Engineer: The surface this minibinder covers is mostly helical, with aromatic side chains lying among charged ones. It belongs to an RQC-minor-1 family DNA-binding protein from Paenibacillus.

Target sequence: MKKRIKPLPDPELRAILRAADDIIAEGGRTLLSKILKGSKERKLLELGLDRNPSYGYYKDLTLEQIMDKVDHMIRTGFLETELNGKLPTIIFTPRGWAIERERRAEEFVQEWDRWLENNVTPLNMEYLKDGIGA

Starting binder: MSLKEELIKIIKKYIKKMPFANRTLLKKLLKLVMEKEEPTEEDLKFFKRMMLKILKSDGDDQKEILEEIQKEAKK

Modelled complex:
């Protein structure tokens, strides 16, 4: 029987979305749960996922409890799974994106500026950066 | 790798990260980038501004964003 459920509290919503951001369209529910657990699994560390701001947010919960939180995010419509291969991966819904979009825009600006610094020899770096700063 | 090729790489990275609806706008922006042989500084400023609008879009402004991309494509 399906229960009517409310979204997780805002701090948990944001923490889970932050963790998911580094694996969107590339990792699934289990990998997301391991980030939130603070797993020291070699593959997770090799991918640098221990640097995610939400790494270990749920370190005091079991993986099963964390998976329930992740499934709750899917049931309440902040995340969904996408089949693009053999394994389903986590993607943002529009509802989840509405919460995460400001931070994602900040990351794009930082990446764009880093790209300009590495590739601007014929371009006016400060002119291009001013377009962002305004 | 050319400046254009690096820009294409950045846009494609963000297409993967977007909700499905926003991906369509990014794909149209990507097409505009691919049609330019050598982007000017004004082109790069336009592309950055449009990337930001698309990344922050919640659906209400998608028609406006599309119209801006289409207007730029006619130049």
């Amino acid at each position: 029987m399906k229960k009517r459920i409310k979204p997780l509290p805002d701090p948990e919503l944001r923490a889970i979305l932050r963790a998911a951001d580094d694996i969107i369209a590339e990792g699934g529910r289990t990998l997301l749960s391991k980030i939130l657990k603070g797993s020291k699994e070699r593959k997770l560390l090799e991918l640098g996922l221990d640097r995610n701001p939400s790494y270990g947010y749920y370190k005091d919960l079991t993986l099963e409890q964390i998976m329930d939180k992740v499934d709750h995010m899917i049931r309440t419509g902040f995340l969904e799974t996408e089949l693009n291969g053999k394994l389903p991966t986590i993607i943002f819904t529009p509802r989840g994106w509405a919460i995460e979009r400001e931070r994602r825009a900040e990351e794009f600006v930082q990446e764009w500026d880093r790209w300009l610094e590495n590739n601007v020899t014929p371009l006016n770096m400060e002119y291009l950066k001013d377009g962002i700063g305004a | 790798m050319s400046l254009k090729e690096e820009l294409i790489k950045i846009i494609k990275k963000y297409i993967k990260k977007m909700p499905f609806a926003n991906r369509t706008l990014l794909k149209k922006l990507l097409k505009l980038v691919m049609e330019k042989e050598e982007p000017t500084e004004e082109d790069l400023k336009f592309f950055k501004r449009m990337m930001l609008k698309i990344l922050k879009s919640d659906g209400d402004d998608q028609k406006e964003i599309l119209e801006e991309i289409q207007k730029e494509a006619k130049k």

Analyst: Every structure and outcome here is computed, and none is confirmed by experiment. Mutations are always in the binder, and residues numbered above 75 are always the target's. Each candidate is compared with the parent, the best design so far.

Engineer: What does serine in place of Asp58 do?

Analyst: It is predicted to be tolerated, and the parent stays. This loop residue gives up its salt bridge with Arg101, so that charge pair seems dispensable.

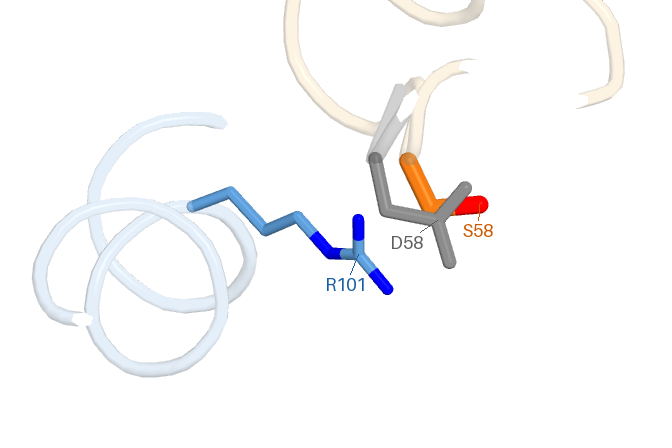
Serine in place of Asp58 by Arg101, with the old side chain gray, the new one orange and the target's residues blue. Only one of the repeated predictions is pictured each time, with dashes for its possible hydrogen bonds; the description keeps to bonds found in a majority of the models.

Engineer: And alanine in place of Leu7, with leucine in place of Glu41?

Analyst: Predicted affinity rises, and this becomes the parent. Ala7, in helix 1, still lies against Trp112 and Trp115, while Leu41, in helix 3, only grazes Val120. The binder's Glu6 gains a hydrogen bond to Trp115, and Ile10 reaches Phe108 and Glu111. A smaller residue may let helix 1 settle closer, but neither mutation can be credited alone.

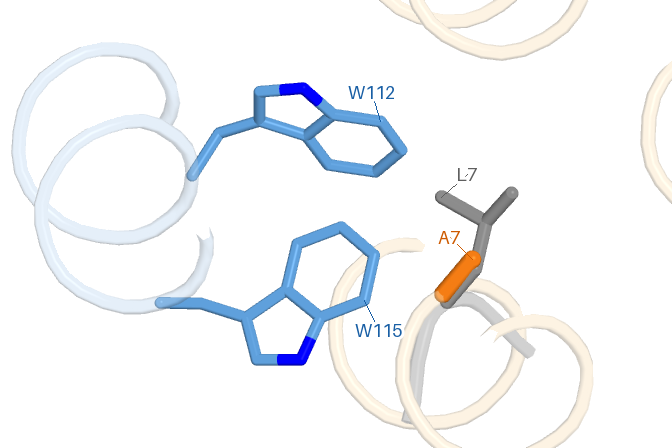
Alanine in place of Leu7 by Trp112 and Trp115, with the old binder laid onto the new pose.

Engineer: Leucine in place of Arg49, in helix 3?

Analyst: The prediction hardly moves, so the parent stands. Neither side chain makes lasting contact with the target.

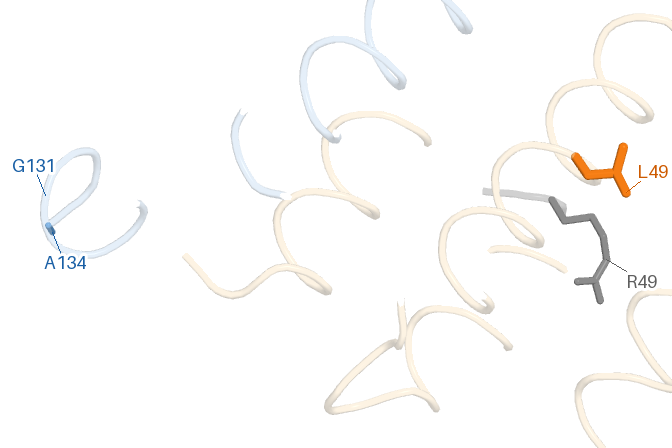
Leucine in place of Arg49, with Gly131 and Ala134.

Engineer: How does histidine in place of Lys13 fare?

Analyst: It comes out behind in the prediction. Lysine forms a salt bridge from helix 1 to Glu111. Histidine, shorter and mostly uncharged, finds no steady partner, and the binder's Glu6 and Ala7 lose contacts with Trp115.

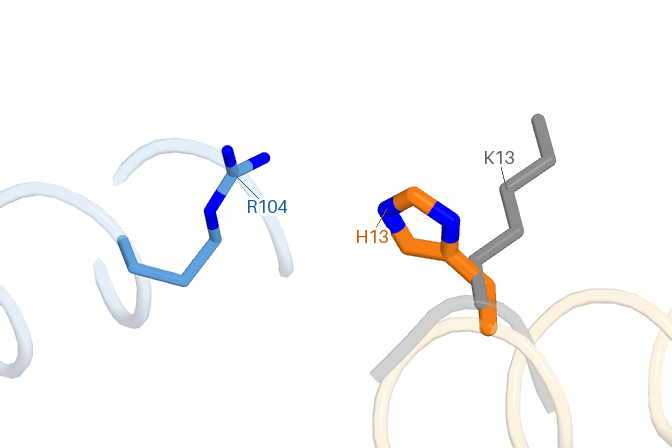
Histidine in place of Lys13 with Arg104, the old binder laid onto the new pose.

Engineer: Arginine in place of Lys45?

Analyst: Predicted affinity holds level, and the parent is unchanged. Where lysine had no steady contact, arginine reaches from helix 3 to Leu128 and hydrogen-bonds to the Gly131 backbone. The binder's Leu44 leaves Trp115, which may offset that gain.

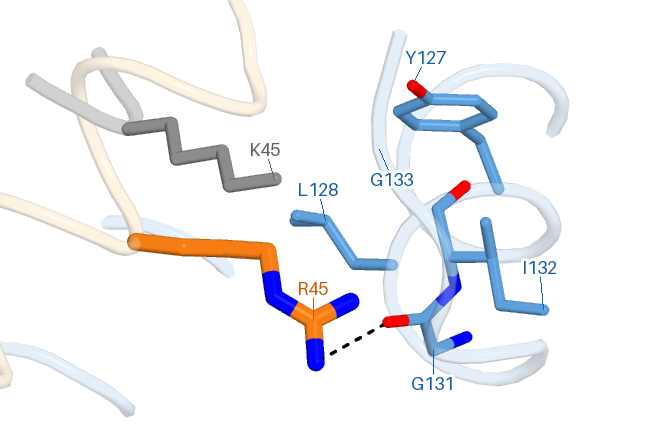
Arginine in place of Lys45, near Tyr127, Leu128 and Gly131.

Engineer: What about tyrosine in place of Ile10?

Analyst: That is predicted to be damaging. Tyrosine keeps isoleucine's contacts with Phe108, Glu111 and Trp112 but loses Trp115, and the binder's Ala7 comes off both tryptophans. The ring probably props helix 1 away.

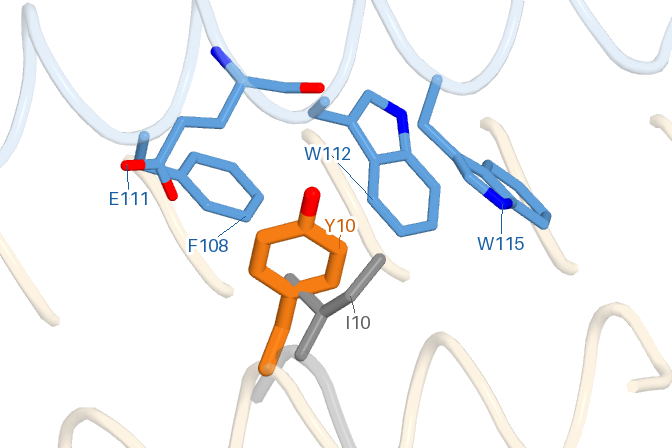
Tyrosine in place of Ile10 among Phe108, Glu111, Trp112 and Trp115, the old binder laid onto the new pose.

Engineer: Proline in place of Lys56?

Analyst: Predicted affinity falls sharply. Lysine rests on Ala105, whereas with proline the complex has no reliable modelled arrangement. Lacking a backbone amide hydrogen, proline may distort the end of helix 3.

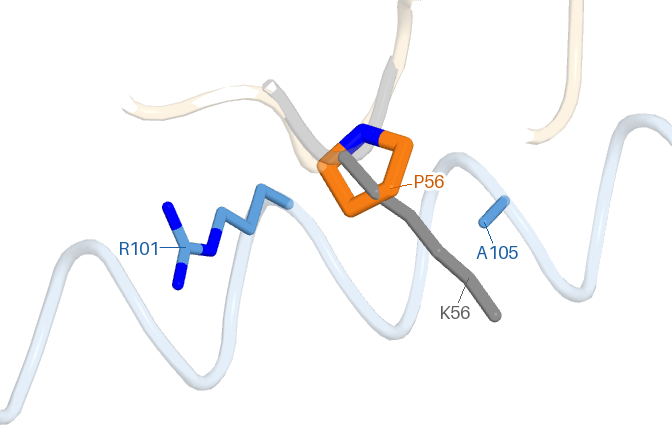
Proline in place of Lys56 by Arg101 and Ala105, the variant laid onto the earlier pose.

Engineer: And methionine in place of Lys13?

Analyst: This candidate trails the parent in the prediction. Methionine is nearly as long as lysine but uncharged, and merely brushes Glu111. Taken with histidine, it suggests the positive charge matters here.

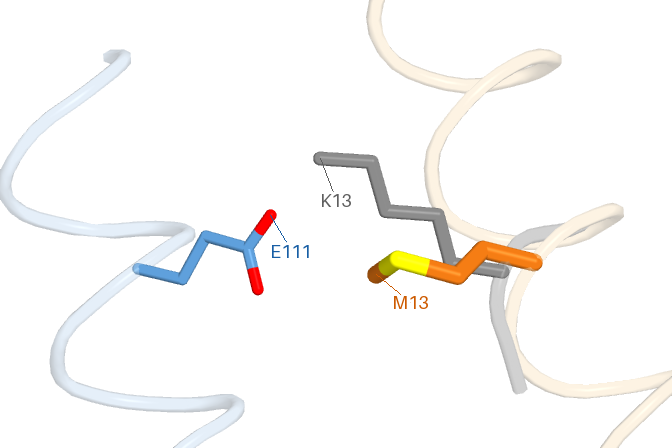
Methionine in place of Lys13 by Glu111, the old binder laid onto the new pose.

Engineer: Tyrosine in place of Lys56?

Analyst: It is predicted to be advantageous and becomes the parent. Besides covering Ala105, the ring lies against Arg101 and Glu102. Tyr56 hydrogen-bonds to Glu102 and, through its backbone, to Arg101. The binder's Pro19 and Phe20 also gain contacts with Phe92 and Pro94, respectively. A ring with a polar tip plausibly suits this partly charged patch.

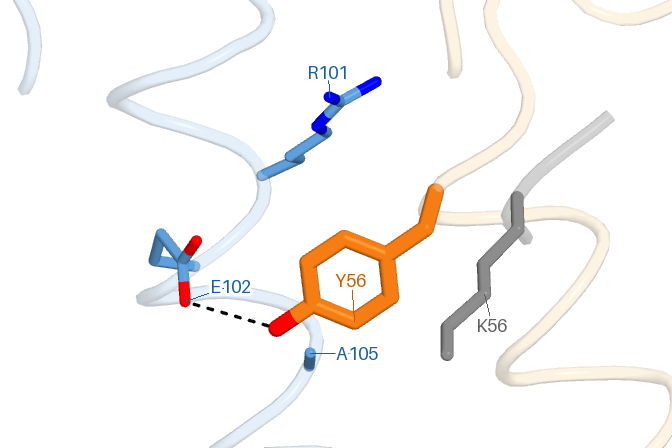
Tyrosine in place of Lys56, with Arg101, Glu102 and Ala105.

Engineer: Tryptophan in place of Asp58?

Analyst: It comes out far behind in the prediction. Aspartate has no steady contact in this parent, and tryptophan reaches Pro94 and Trp97. But the binder's Tyr14 loses its hydrogen bond to Glu111, and Pro19 leaves Phe92. Since serine was tolerated, bulk is the likely problem.

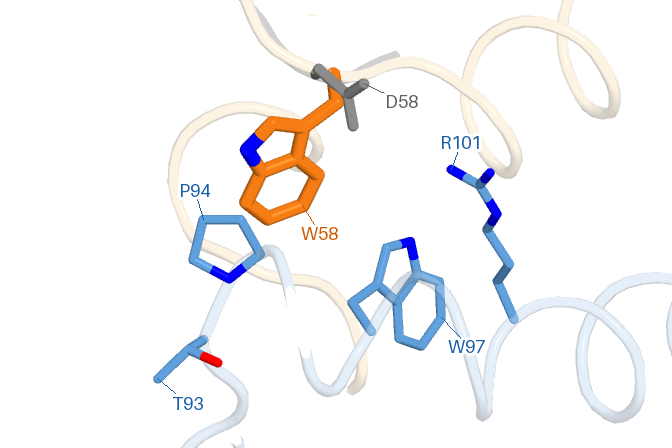
Tryptophan in place of Asp58, with Thr93, Pro94, Trp97 and Arg101.

Engineer: Methionine in place of Leu52, with histidine in place of Tyr56?

Analyst: Predicted affinity falls. Methionine keeps leucine's contacts with Phe108 and Val109 and adds Ala105. Histidine retains the backbone bond to Arg101 but loses tyrosine's packing and its bond to Glu102. That points toward histidine, though the pair leaves the cause uncertain.

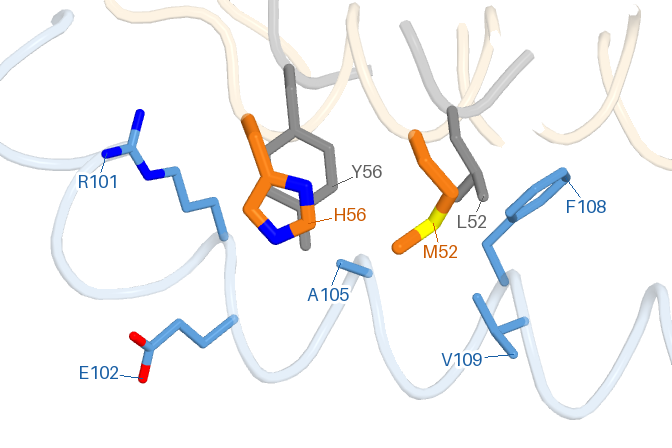
Methionine in place of Leu52 and histidine in place of Tyr56, along Arg101, Glu102, Ala105, Phe108 and Val109.

Engineer: Tyrosine in place of both Leu3 and Ser57?

Analyst: The pair is predicted to be tolerated, without displacing the parent. Tyr3, early in helix 1, keeps Trp115 and Val120 and adds a hydrogen bond to the Asn119 backbone. Loop residue 57 only skims Arg101 either way, and the binder's Tyr56 loses its backbone bond there.

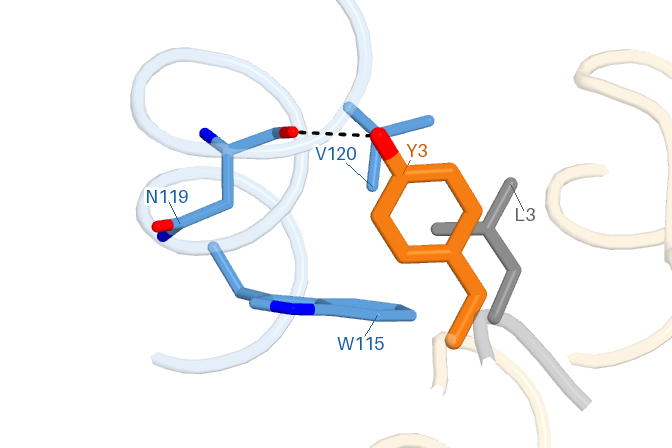
Tyrosine in place of Leu3, with Trp115, Asn119 and Val120.

Engineer: Valine in place of Leu3?

Analyst: This one comes out ahead in the prediction and is the new parent. Valine touches Trp115 and Val120 just as leucine does, so the contacts don't explain the gain.

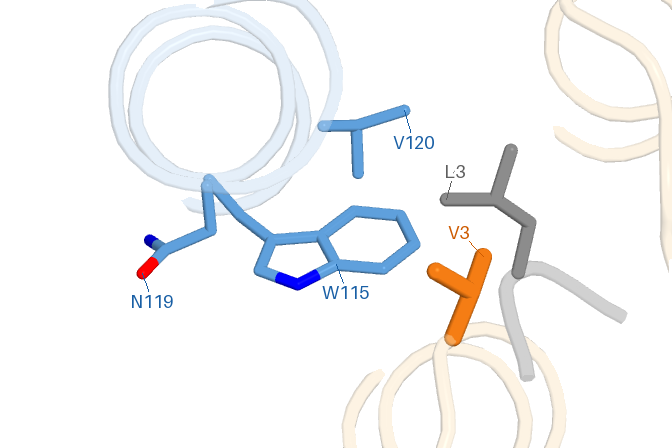
Valine in place of Leu3, with Trp115, Asn119 and Val120.

Engineer: Glutamate in place of Thr24, with isoleucine in place of Leu55?

Analyst: Together they are predicted to be damaging. Binder position 24, in helix 2, stays clear of the target. In helix 3, Ile55 keeps Ala105 but trades Arg104 for Arg101, Phe108 and a backbone bond to Trp97. The binder's Tyr14 loses hydrogen bonds to Arg104 and Glu107. The two mutations' shares can't be separated here.

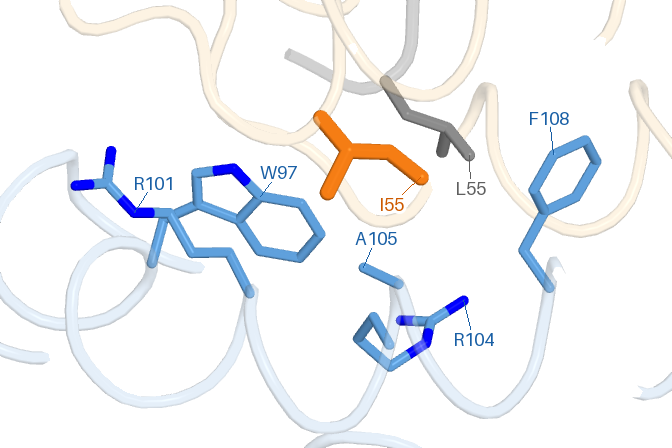
Isoleucine in place of Leu55, with Trp97, Arg101, Arg104, Ala105 and Phe108.

Engineer: Leucine in place of Phe20, with aspartate in place of Leu52?

Analyst: Predicted affinity drops steeply. The loop's Phe20 covers Phe92, Thr93, Pro94 and Trp97, and leucine holds none of them. Aspartate withdraws from Ala105, Phe108 and Val109, a nonpolar patch poorly suited to a charge. Either loss could be responsible, or both.

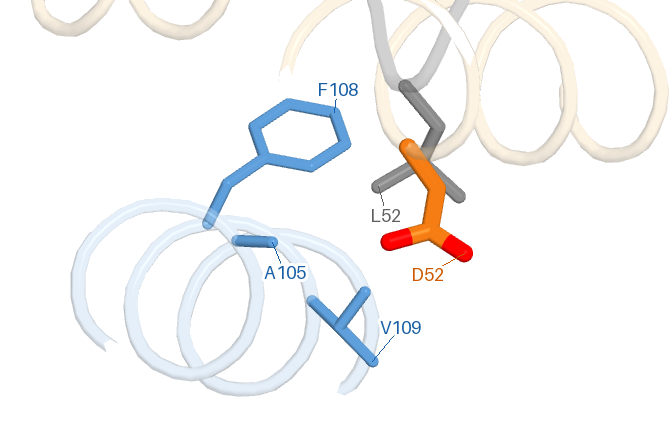
Aspartate in place of Leu52, with Ala105, Phe108 and Val109.

Engineer: Leucine in place of Ile11?

Analyst: The prediction puts it behind the parent. Leucine keeps Trp112 and adds Phe108, but the binder's Tyr14 and Lys16 lose backbone bonds to Arg104, and Lys17 loses its salt bridge with the target's Glu26. The altered shape may shift helix 1 and the following loop.

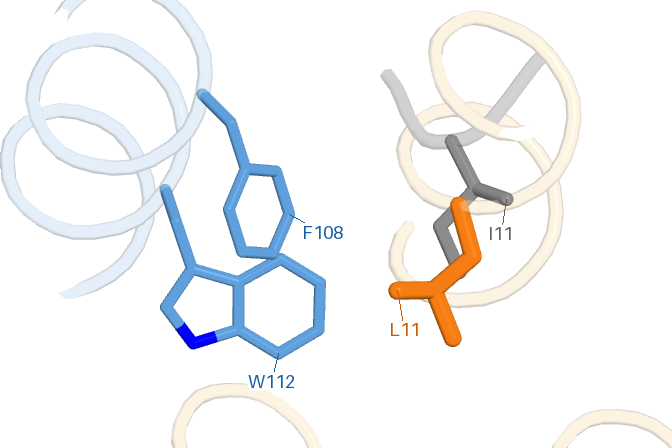
Leucine in place of Ile11, with Phe108 and Trp112.

Engineer: Valine in place of Lys17, with glutamine in place of Asn22?

Analyst: These loop mutations lower predicted affinity. Lys17 bonds to the target's Glu26, Arg104 and Asp22 backbone, whereas valine just rests on the target's Ile24 and Trp97. The binder's Gln22 scarcely reaches Trp97, and its asparagine had no steady partner.

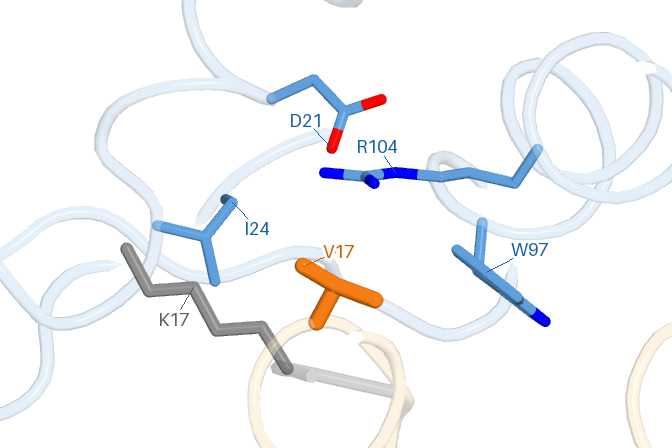
Valine in place of Lys17 with the target's Asp21, Ile24, Trp97 and Arg104, the old binder laid onto the new pose.

Engineer: What about isoleucine in place of Leu55 by itself?

Analyst: It is predicted to be severely damaging, more so than when paired with Glu24, for no evident reason. Isoleucine again leaves Arg104 for Arg101, and the binder's Tyr14 and Lys17 lose backbone bonds to Arg104. Branching next to the backbone probably fits this spot badly.

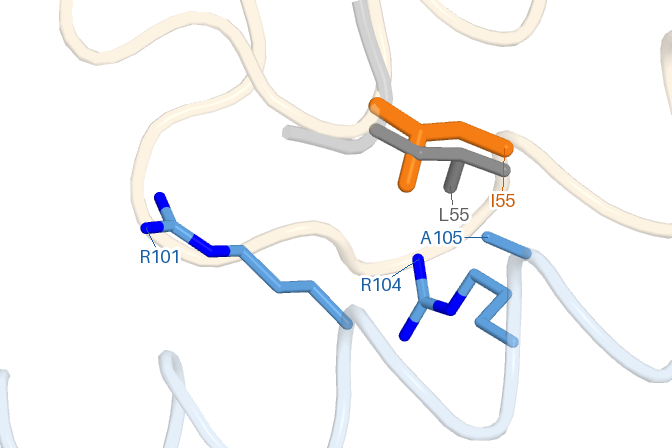
Isoleucine in place of Leu55, with Arg101, Arg104 and Ala105.

Engineer: And valine in place of Lys17 alone?

Analyst: Predicted affinity falls here too, so the glutamine isn't needed for a loss. Valine touches only Trp97, which apparently cannot make up for lysine's salt bridge and hydrogen bonds.

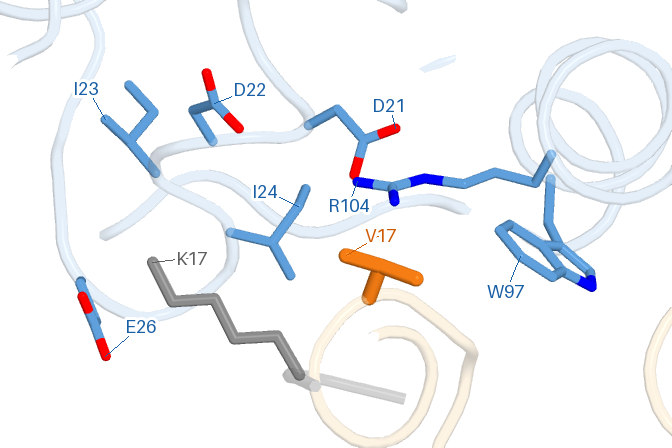
Valine in place of Lys17, with the target's Asp22, Glu26, Trp97 and Arg104.

Engineer: Which design is best overall?

Analyst: The one carrying Val3, Ala7, Leu41 and Tyr56. It comes out far ahead of the start, with a confidently predicted interface.

Final binder: MSVKEEAIKIIKKYIKKMPFANRTLLKKLLKLVMEKEEPTLEDLKFFKRMMLKILYSDGDDQKEILEEIQKEAKK

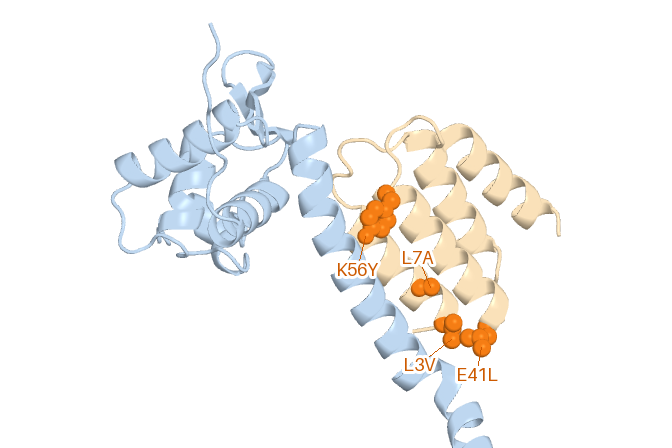
The final complex, with the target pale blue, the binder pale orange and the side chains that differ from the start as orange spheres.

Engineer: So what does this target want from a binder?

Analyst: The predictions favor compact nonpolar side chains in helix 1 against Phe108, Trp112 and Trp115: Val3, Ile10, Ile11 and Ala7, the last seen only alongside Leu41. From helix 3, they favor Leu55 on Arg104 and Ala105, Tyr56 across Arg101 and Glu102, and probably a nonpolar residue at 52. The binder's Phe20 covers the patch around Pro94, though its contribution isn't isolated.

They also favor lysines at binder positions 13 and 17, facing the target's Glu111 and Glu26. Several losing candidates disturb the binder's Tyr14 or the backbone bonds to Arg104, so those look worth preserving. Positions 45 and 49 appear more forgiving.

The changes to avoid are removing those lysines' charges, bulky rings at 10 or 58, proline at 56, and swapping leucine and isoleucine at 11 or 55. A new contact seems to help little when it displaces existing ones.